The surface covered by this nanobody (VHH) was formed mainly by the strands of its target, a DUF4440 domain-containing protein from Bdelloidea. All structures and effects on binding described here were computed, not measured.

Target sequence: MSFDIVDKLNREFERGYNNGQVKEAVTTYASDGRLFANDKQVYEGLSQIEKYYTNARAAGNPKVELRTGQVIPCGSDYLVEISQYKINTDGGNYVVVWKKDGGQWKKIIDIFN

Starting nanobody sequence: EVQLVESGGGLVQPGGSLRLSCAASGFTFSRYFMSWVRQAPGKGLEWIGVIDSNGNAAYNPSLKSLVTISRDNSKNTLYLQMNSLRAEDTATYYCARLGFYSDSWYEPGMVIWGQGTTVTVSS

A model of the two together, with the target as the first chain:
């Protein structure tokens, strides 16, 4: 089921991030993925996204919680996720677009703000 | 009585341009992420793009060069500009309300769909 696929991948991101293994967490993103962060900047590609999350941890955000909400199939190759996150004392909604490429689901767009 | 009403569809020739509108009512439009999705006859849904509450948009890579999503929060209206239209762009186009920012643990709002507006690209 699409919900279970996304929820499992969200657990993988949490595990990597929460254990200080940012590079592992970022593998849930596609190599051309884009992160639209709450600082109004767009982080493109794994290197920039990894730097964003490394800086977030350094700024006092060592744990994240992702609560998978809704997952909407869009054709066979895309899933649109609408979910909630909590990081330290901050939280909110996010939208992620997942693309299936080579049998794997990867985040191509991640928007939280 | 949340409502999304698409308009602007119709018959257009290949190579042409078209701007679709989605009028929103019954909710605080400026707080919601919005999306455009389309469905060609006999096909599944195809996601076009998403736009956050501040107007930053991201697109399906296969459509990125052909479409632009924008919003006018003062008019509670979402827009889809389409250029260089092709026969395969013939579809019903839907706007959708996705989610909103919350400063507490809160379920995202239910996804709300418009009724759709039909675009036919034919010579």
């Amino acid at each position: 089921m699409s919900f279970d696929i996304v929820d499992k991948l969200n657990r993988e991101f949490e595990r990597g991030y929460n254990n200080g293994q940012v590079k592992e967490a970022v593998t849930t993103y596609a190599s051309d993925g884009r992160l639209f962060a709450n600082d109004k900047q767009v982080y493109e590609g794994l290197s920039q996204i990894e730097k964003y999350y490394t800086n977030a941890r350094a700024a006092g955000n060592p744990k994240v919680e992702l609560r998978t909400g809704q997952v909407i199939p869009c054709g066979s190759d895309y899933l649109v996720e609408i979910s909630q996150y909590k990081i330290n004392t901050d939280g909110g909604n996010y939208v992620v677009v997942w693309k299936k490429d080579g049998g794997q689901w990867k985040k191509i767009i991640d928007i939280f703000n | 009585e949340v409502q999304l009403v698409e308009s602007g569809g119709g018959l257009v020739q290949p190579g042409g341009s078209l701007r679709l509108s989605c009028a929103a009512s019954g909710f605080t439009f400026s707080r919601y992420f919005m999306s455009w999705v389309r469905q060609a006859p006999g096909k599944g849904l195809e996601w076009i793009g998403v736009i956050d509450s501040n107007g930053n948009a991201a697109y399906n890579p296969s459509l990125k060069s052909l479409v632009t999503i924008s919003r006018d929060n003062s008019k509670n209206t979402l827009y889809l500009q389409m250029n260089s239209l092709r026969a395969e762009d013939t579809a019903t186009y839907y706007c959708a309300r996705l989610g909103f920012y919350s400063d507490s643990w809160y379920e995202p709002g239910m996804v709300i769909w418009g009724q759709g507006t039909t675009v036919t690209v034919s010579s």

Numbering is sequential along each chain, not by an antibody scheme, and residues belong to the binder unless assigned to the target. At the outset, F33, W47, V50, A58 and L98 covered a hydrophobic patch that included target F36, V80, I82, V95, V97, I109 and I111. Target Q70, Q84, N93 and the C-terminal N113 offered hydrogen bonds. Each step mutated the best design so far, the incumbent, and was compared with it.

## Step 1: F33K/A58V

F33 in CDR1 lay against target Y94, V95, I111 and N113, and A58 in CDR2 against target F36 and I109. When introduced into this binder, F33K/A58V was predicted to impair binding severely. The variant could not be placed reliably on the target. A charge on the hydrophobic patch was a plausible cause, although valine may also have crowded position 58.

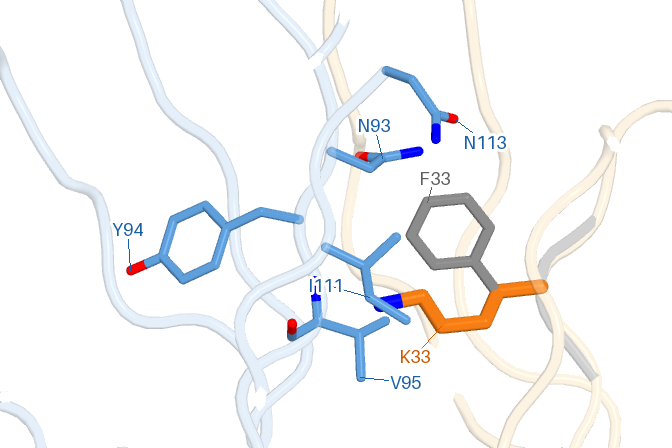
F33K overlaid on the earlier pose near target Y94, V95 and I111, with the old side chain gray, the new one orange and target residues blue. Each close-up shows one of several predicted models, with close polar atoms joined by dashes; the text follows the consensus of the predictions, so the two can differ.

## Step 2: V50K/Y101S

V50 in CDR2 rested on target V95, while Y101 in CDR3 grazed target N93. The computed verdict on V50K/Y101S was a large loss. No dependable binding geometry emerged. Burying lysine against valine would be costly, but the removal of the tyrosine ring could have contributed.

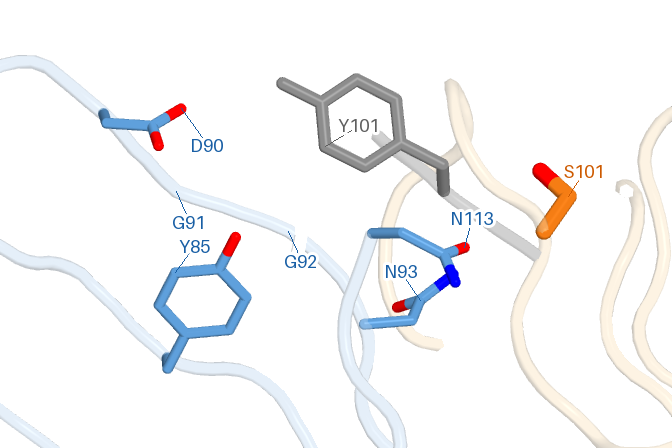
Y101S overlaid on the earlier pose, near target G91, G92 and N93.

## Step 3: N56Q

N56 in CDR2 only just reached target F36. Against the incumbent, N56Q was predicted to bind more strongly, and it was carried forward. Q56 packed against target F36, probably because the extra methylene extended its reach. Elsewhere, W47, S104 and W105 gained contacts with target Y78, G91 and Y85, respectively, while F33 lost its packing with target Y94, and D52 with target I111.

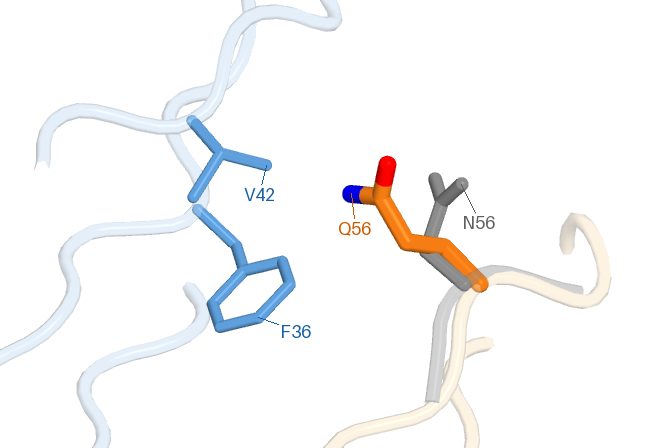
N56Q beside target F36 and V42.

## Step 4: D52N/D103G

D52 in CDR2 hydrogen-bonded to target N113, and D103 in CDR3 skimmed target D90 and G91. What D52N/D103G produced was tighter predicted binding, and both mutations were kept. N52 packed against target I111 and N113 and hydrogen-bonded to the backbone of target F112, while G103 made no lasting contact. Neighbouring S53 gained a bond to target N113. Asparagine can donate a side-chain hydrogen bond where aspartate cannot, which may have helped, as may removing an acid near target D90.

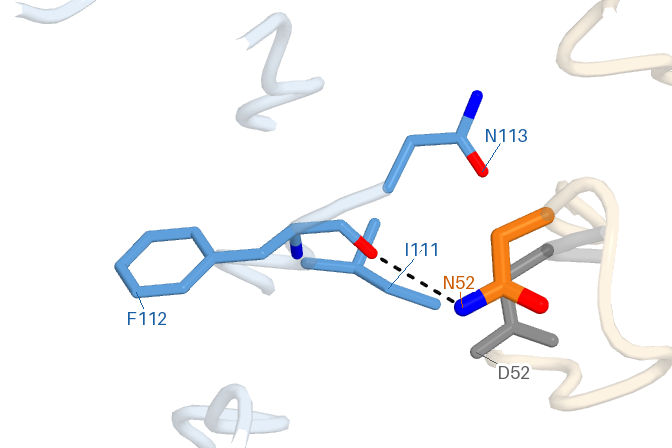
D52N with target I111, F112 and N113.

## Step 5: A57G/Y106L

A57 in CDR2 brushed target F36. Y106 in CDR3 lay against target R67 and made a backbone hydrogen bond to target Q84. The model indicated that A57G/Y106L greatly weakened the interface. G57 stayed near target F36, and L106 kept the bond but lost target R67. Loss of an aromatic partner for arginine, or a loop loosened by glycine, could have been responsible.

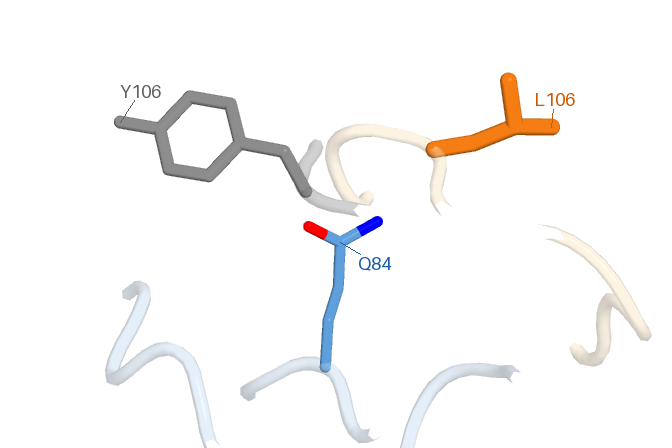
Y106L near target Q84, with the earlier binder overlaid on the new pose.

## Step 6: V50I/A57N

V50 sat on target V95, and A57 lay at the edge of target F36. Once introduced, V50I/A57N impaired modelled binding. I50 made only glancing contact with target V95, V97 and I111, and N57 remained marginal. Bonds from N52 to target F112 and from the S53 backbone to target N113 disappeared, suggesting that added bulk had shifted CDR2.

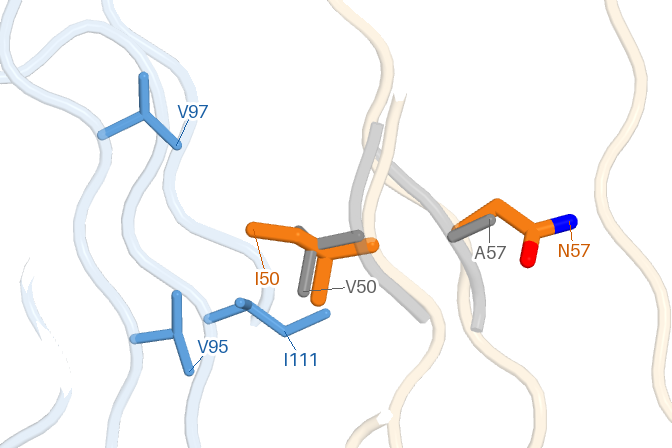
V50I/A57N with target V95, V97 and I111.

## Step 7: W105F/M110D

In CDR3, W105 spread across target E65, R67, Q84, Y85 and K86, whereas M110 grazed target Q70. W105F/M110D was evaluated as a predicted gain, and the variant became the incumbent. F105 had no persistent target contact, and D110 still only grazed target Q70. The contacts did not explain the improvement, and neither mutation was tested alone.

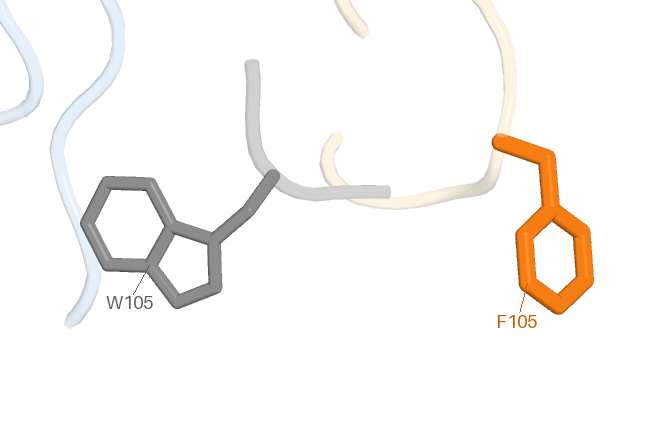
W105F, with the earlier binder overlaid on the new pose and no target residue close enough to draw.

## Step 8: N52Q/D110M

N52 contacted target I111 and N113 and bonded to the backbone of target F112, while D110 lightly touched target Q70. Relative to the incumbent, predicted binding of N52Q/D110M was far weaker. Q52 retained only target I111, M110 stayed peripheral, and W47 gained target I109. The longer amide probably fitted the backbone site poorly, though restoring methionine may also have been costly.

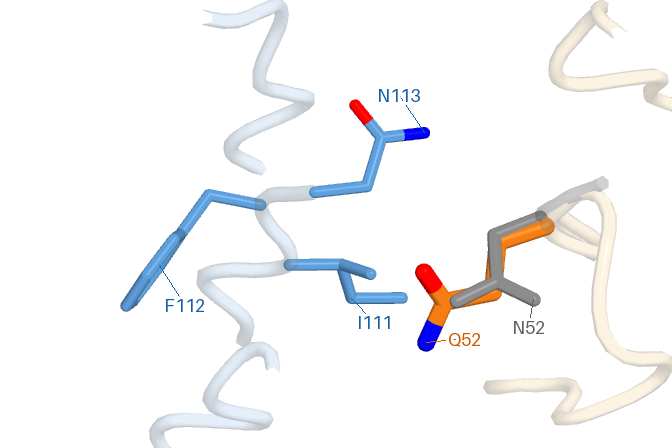
N52Q with target I111, F112 and N113.

## Step 9: F100D

F100 in CDR3 made faint contact with target N93 and N113. F100D produced weaker computed binding. D100 formed a backbone hydrogen bond to target N93, but the bonds from N52 to target F112 and from V111 to target Q70 were lost. The ring may have supported the loop arrangement despite contributing little direct contact.

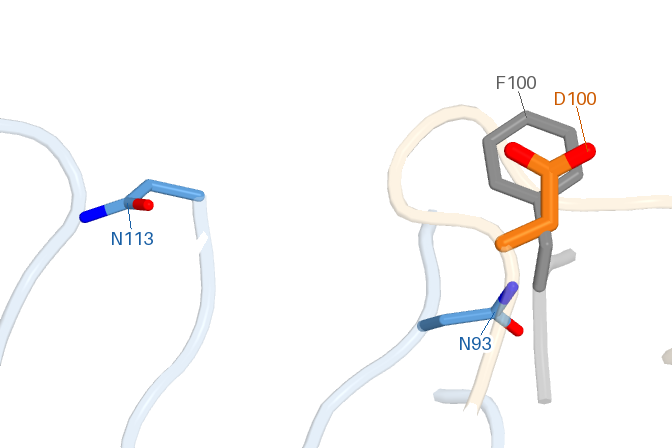
F100D near target N93 and N113.

## Step 10: V111I

V111 in CDR3 packed against target I72 and made a backbone hydrogen bond to target Q70. According to the model, V111I weakened the interface substantially. I111 touched target Q70, I72 and I82, and W47 gained target I109, but the hydrogen bond was gone. One extra methyl group apparently displaced the backbone, at a cost that broader packing did not repay.

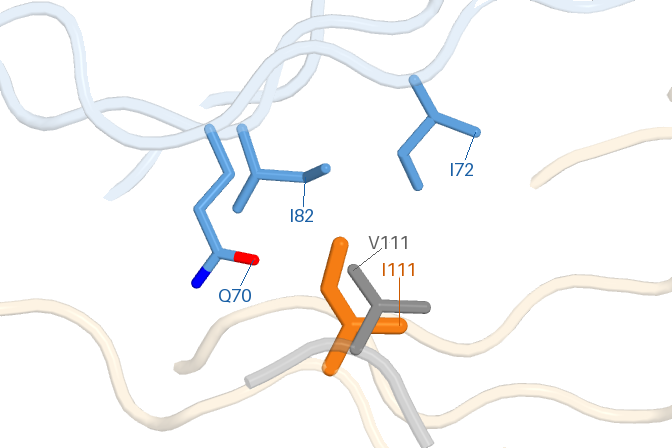
V111I among target Q70, I72 and I82.

## Step 11: S102K/D110E

S102 and D110, both in CDR3, brushed target N93 and Q70, respectively. In this binder, S102K/D110E was predicted to impair binding. K102 approached target D90, G91 and G92 without forming a salt bridge, and E110 made no sustained contact. N52 gained a bond to target N113 but lost target I111 and F112, an exchange that may have outweighed the new contacts made by P61 and Y101.

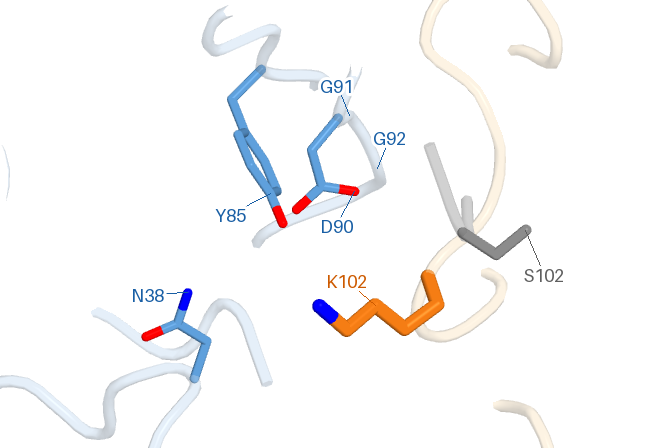
S102K near target D90, G91 and G92, with the earlier binder overlaid on the new pose.

## Step 12: Q56Y

In the incumbent, Q56 lay loosely among target F36, A37, K40, V42 and I111. The computed result for Q56Y was a large loss. Y56 settled against target K40, and N52 no longer packed against target N113. A rigid ring probably suited this site less well than the flexible glutamine.

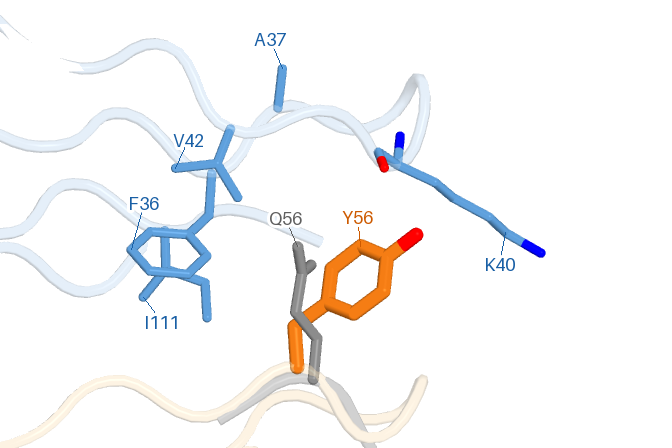
Q56Y with target F36, K40 and V42.

## Step 13: R31K/V111I

R31 in CDR1 made a backbone hydrogen bond to target N113, and V111 engaged target Q70 and I72. Compared with the incumbent, R31K/V111I was expected to bind far more weakly. K31 had no stable contact, and I111 again traded its hydrogen bond for wider packing. F33 also lost target Y94, and N52 its bond to target F112. Because V111I alone had been strongly unfavorable, the effect of R31K remained unresolved.

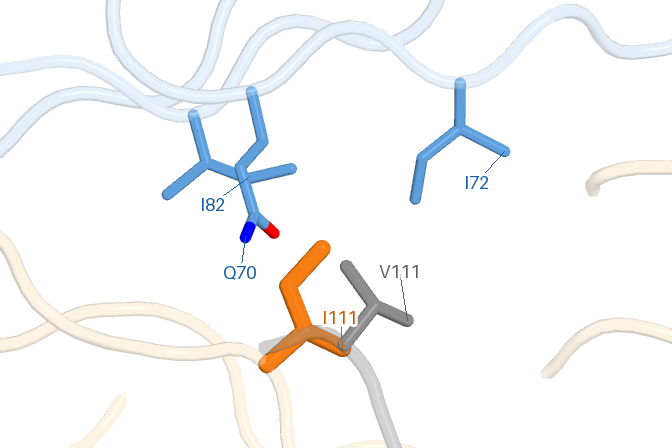
V111I beside target Q70, I72 and I82.

## Step 14: F33Y/D110E

F33 was now surrounded by target N93, Y94, V95, I111, F112 and N113, while D110 skimmed target Q70. What F33Y/D110E yielded was weaker predicted binding. Y33 hydrogen-bonded to the backbones of target N93 and N113 but stopped packing against target F112 and N113, and E110 lost contact. N52 and Q56 gained bonds to target N113, yet N52 lost its packing and its bond to target F112. Accommodating the hydroxyl may have disturbed this cluster, although D110E could have shared the blame.

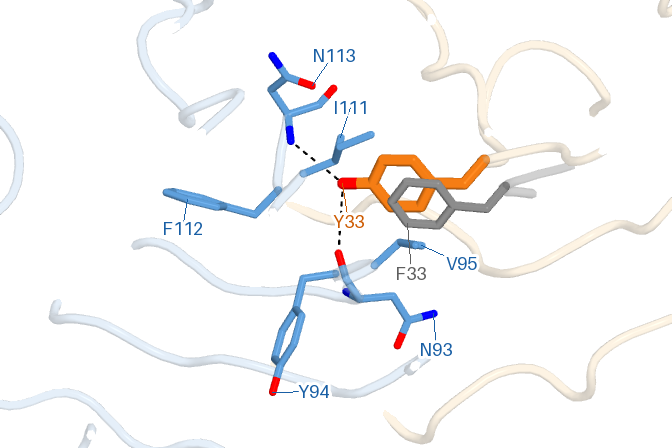
F33Y with target N93, Y94, V95 and N113.

## Step 15: F33Y/Q56N

F33 bridged the target strands carrying V95 and I111, and Q56 lightly touched the region around target F36. In the model, F33Y/Q56N weakened the interface sharply. Y33 bonded to the backbone of target N113, N56 made no steady contact, and N52 again lost its bond to target F112. Reversing the favorable N56Q probably added to any cost of the tyrosine.

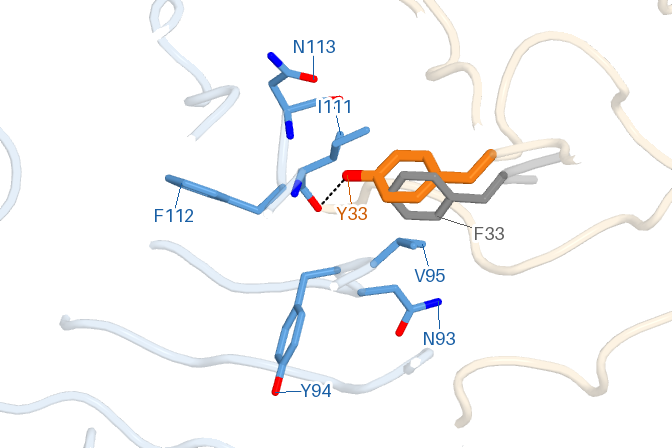
F33Y with target Y94, I111, F112 and N113.

## Step 16: F33L/V111G

F33 spanned target N93 to V95 and I111 to N113, while V111 held target Q70 and I72. When introduced together, F33L/V111G severely impaired predicted binding. L33 kept only target Y94, F112 and N113, and G111 merely grazed target Q70. Both smaller residues gave up hydrophobic packing, which new contacts from N54 and P61 apparently could not replace.

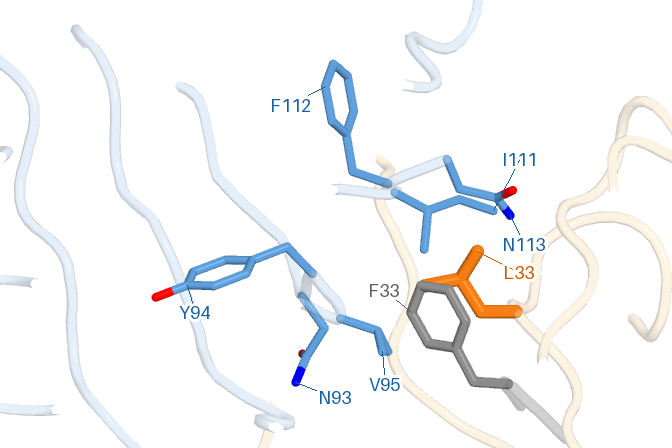
F33L with target Y94, V95, I111 and F112.

## Step 17: V50R/A57M

V50 contacted target V95, and A57 was just within reach of target F36. The predicted verdict on V50R/A57M was a large loss. No reliable complex was obtained. As with lysine, a long charged side chain at position 50 probably could not fit against the hydrophobic strands, although the part played by A57M was not isolated.

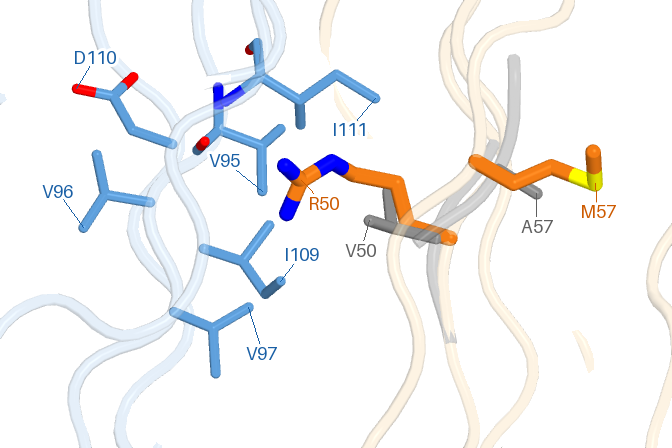
V50R/A57M overlaid on the earlier pose, near target V95, V97, I109 and I111.

## Step 18: F100L/Y101Q

F100 brushed target N93 and N113, and Y101 made a backbone hydrogen bond to target N93. Against the incumbent, F100L/Y101Q gave weaker modelled binding. L100 took over the bond to target N93, and Q101 packed against target N113. As with F100D, the bonds from N52 to target F112 and from V111 to target Q70 vanished, consistent with a supporting role for the F100 ring.

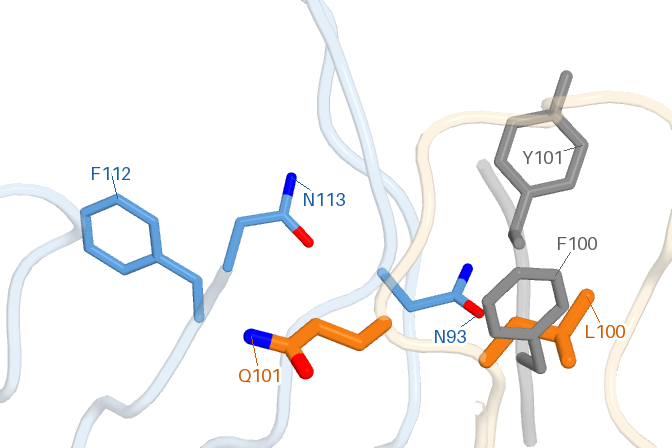
F100L/Y101Q near target N93, F112 and N113, with the earlier binder overlaid on the new pose.

## The resulting design and the target's preferences

The best design was the one reached in step 7. It carried D52N/N56Q/D103G/W105F/M110D, had a confidently modelled interface, and was predicted to bind far better than the starting nanobody.

Final sequence: EVQLVESGGGLVQPGGSLRLSCAASGFTFSRYFMSWVRQAPGKGLEWIGVINSNGQAAYNPSLKSLVTISRDNSKNTLYLQMNSLRAEDTATYYCARLGFYSGSFYEPGDVIWGQGTTVTVSS

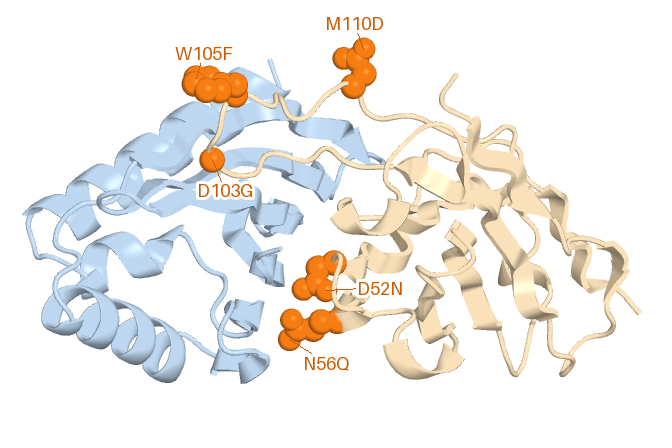
The whole final complex, with the target pale blue, the binder pale orange and the side chains that differ from the start as orange spheres.

The predictions favored closely sized nonpolar residues over the target's strands: phenylalanine at binder position 33 across target Y94, V95 and I111, valine at 50 on target V95, and valine at 111 on target I72, with its backbone bonded to target Q70. A58 and the unvaried W47, L98 and W113 completed this cover, while framework L45 and N60 bonded to target G75 and Y78.

Beside that patch, they favored amides of particular lengths: glutamine at 56 near target F36, the only gain traced to a single mutation, and asparagine at 52, whose bond to the target F112 backbone was missing from many poorer variants. Phenylalanine was preferred at 100 despite its slight contact. G103, F105 and D110 entered only through paired mutations, so their individual value remained uncertain.

The predictions disfavored variants with positive charge at 33 or 50, extra bulk at 50, 52 or 111, tyrosine at 33 or 56, or smaller residues at 33 and 111, although much of this evidence came from pairs. Above all, they argued against gaining new contacts at the expense of the existing hydrogen bonds to target F112 and Q70.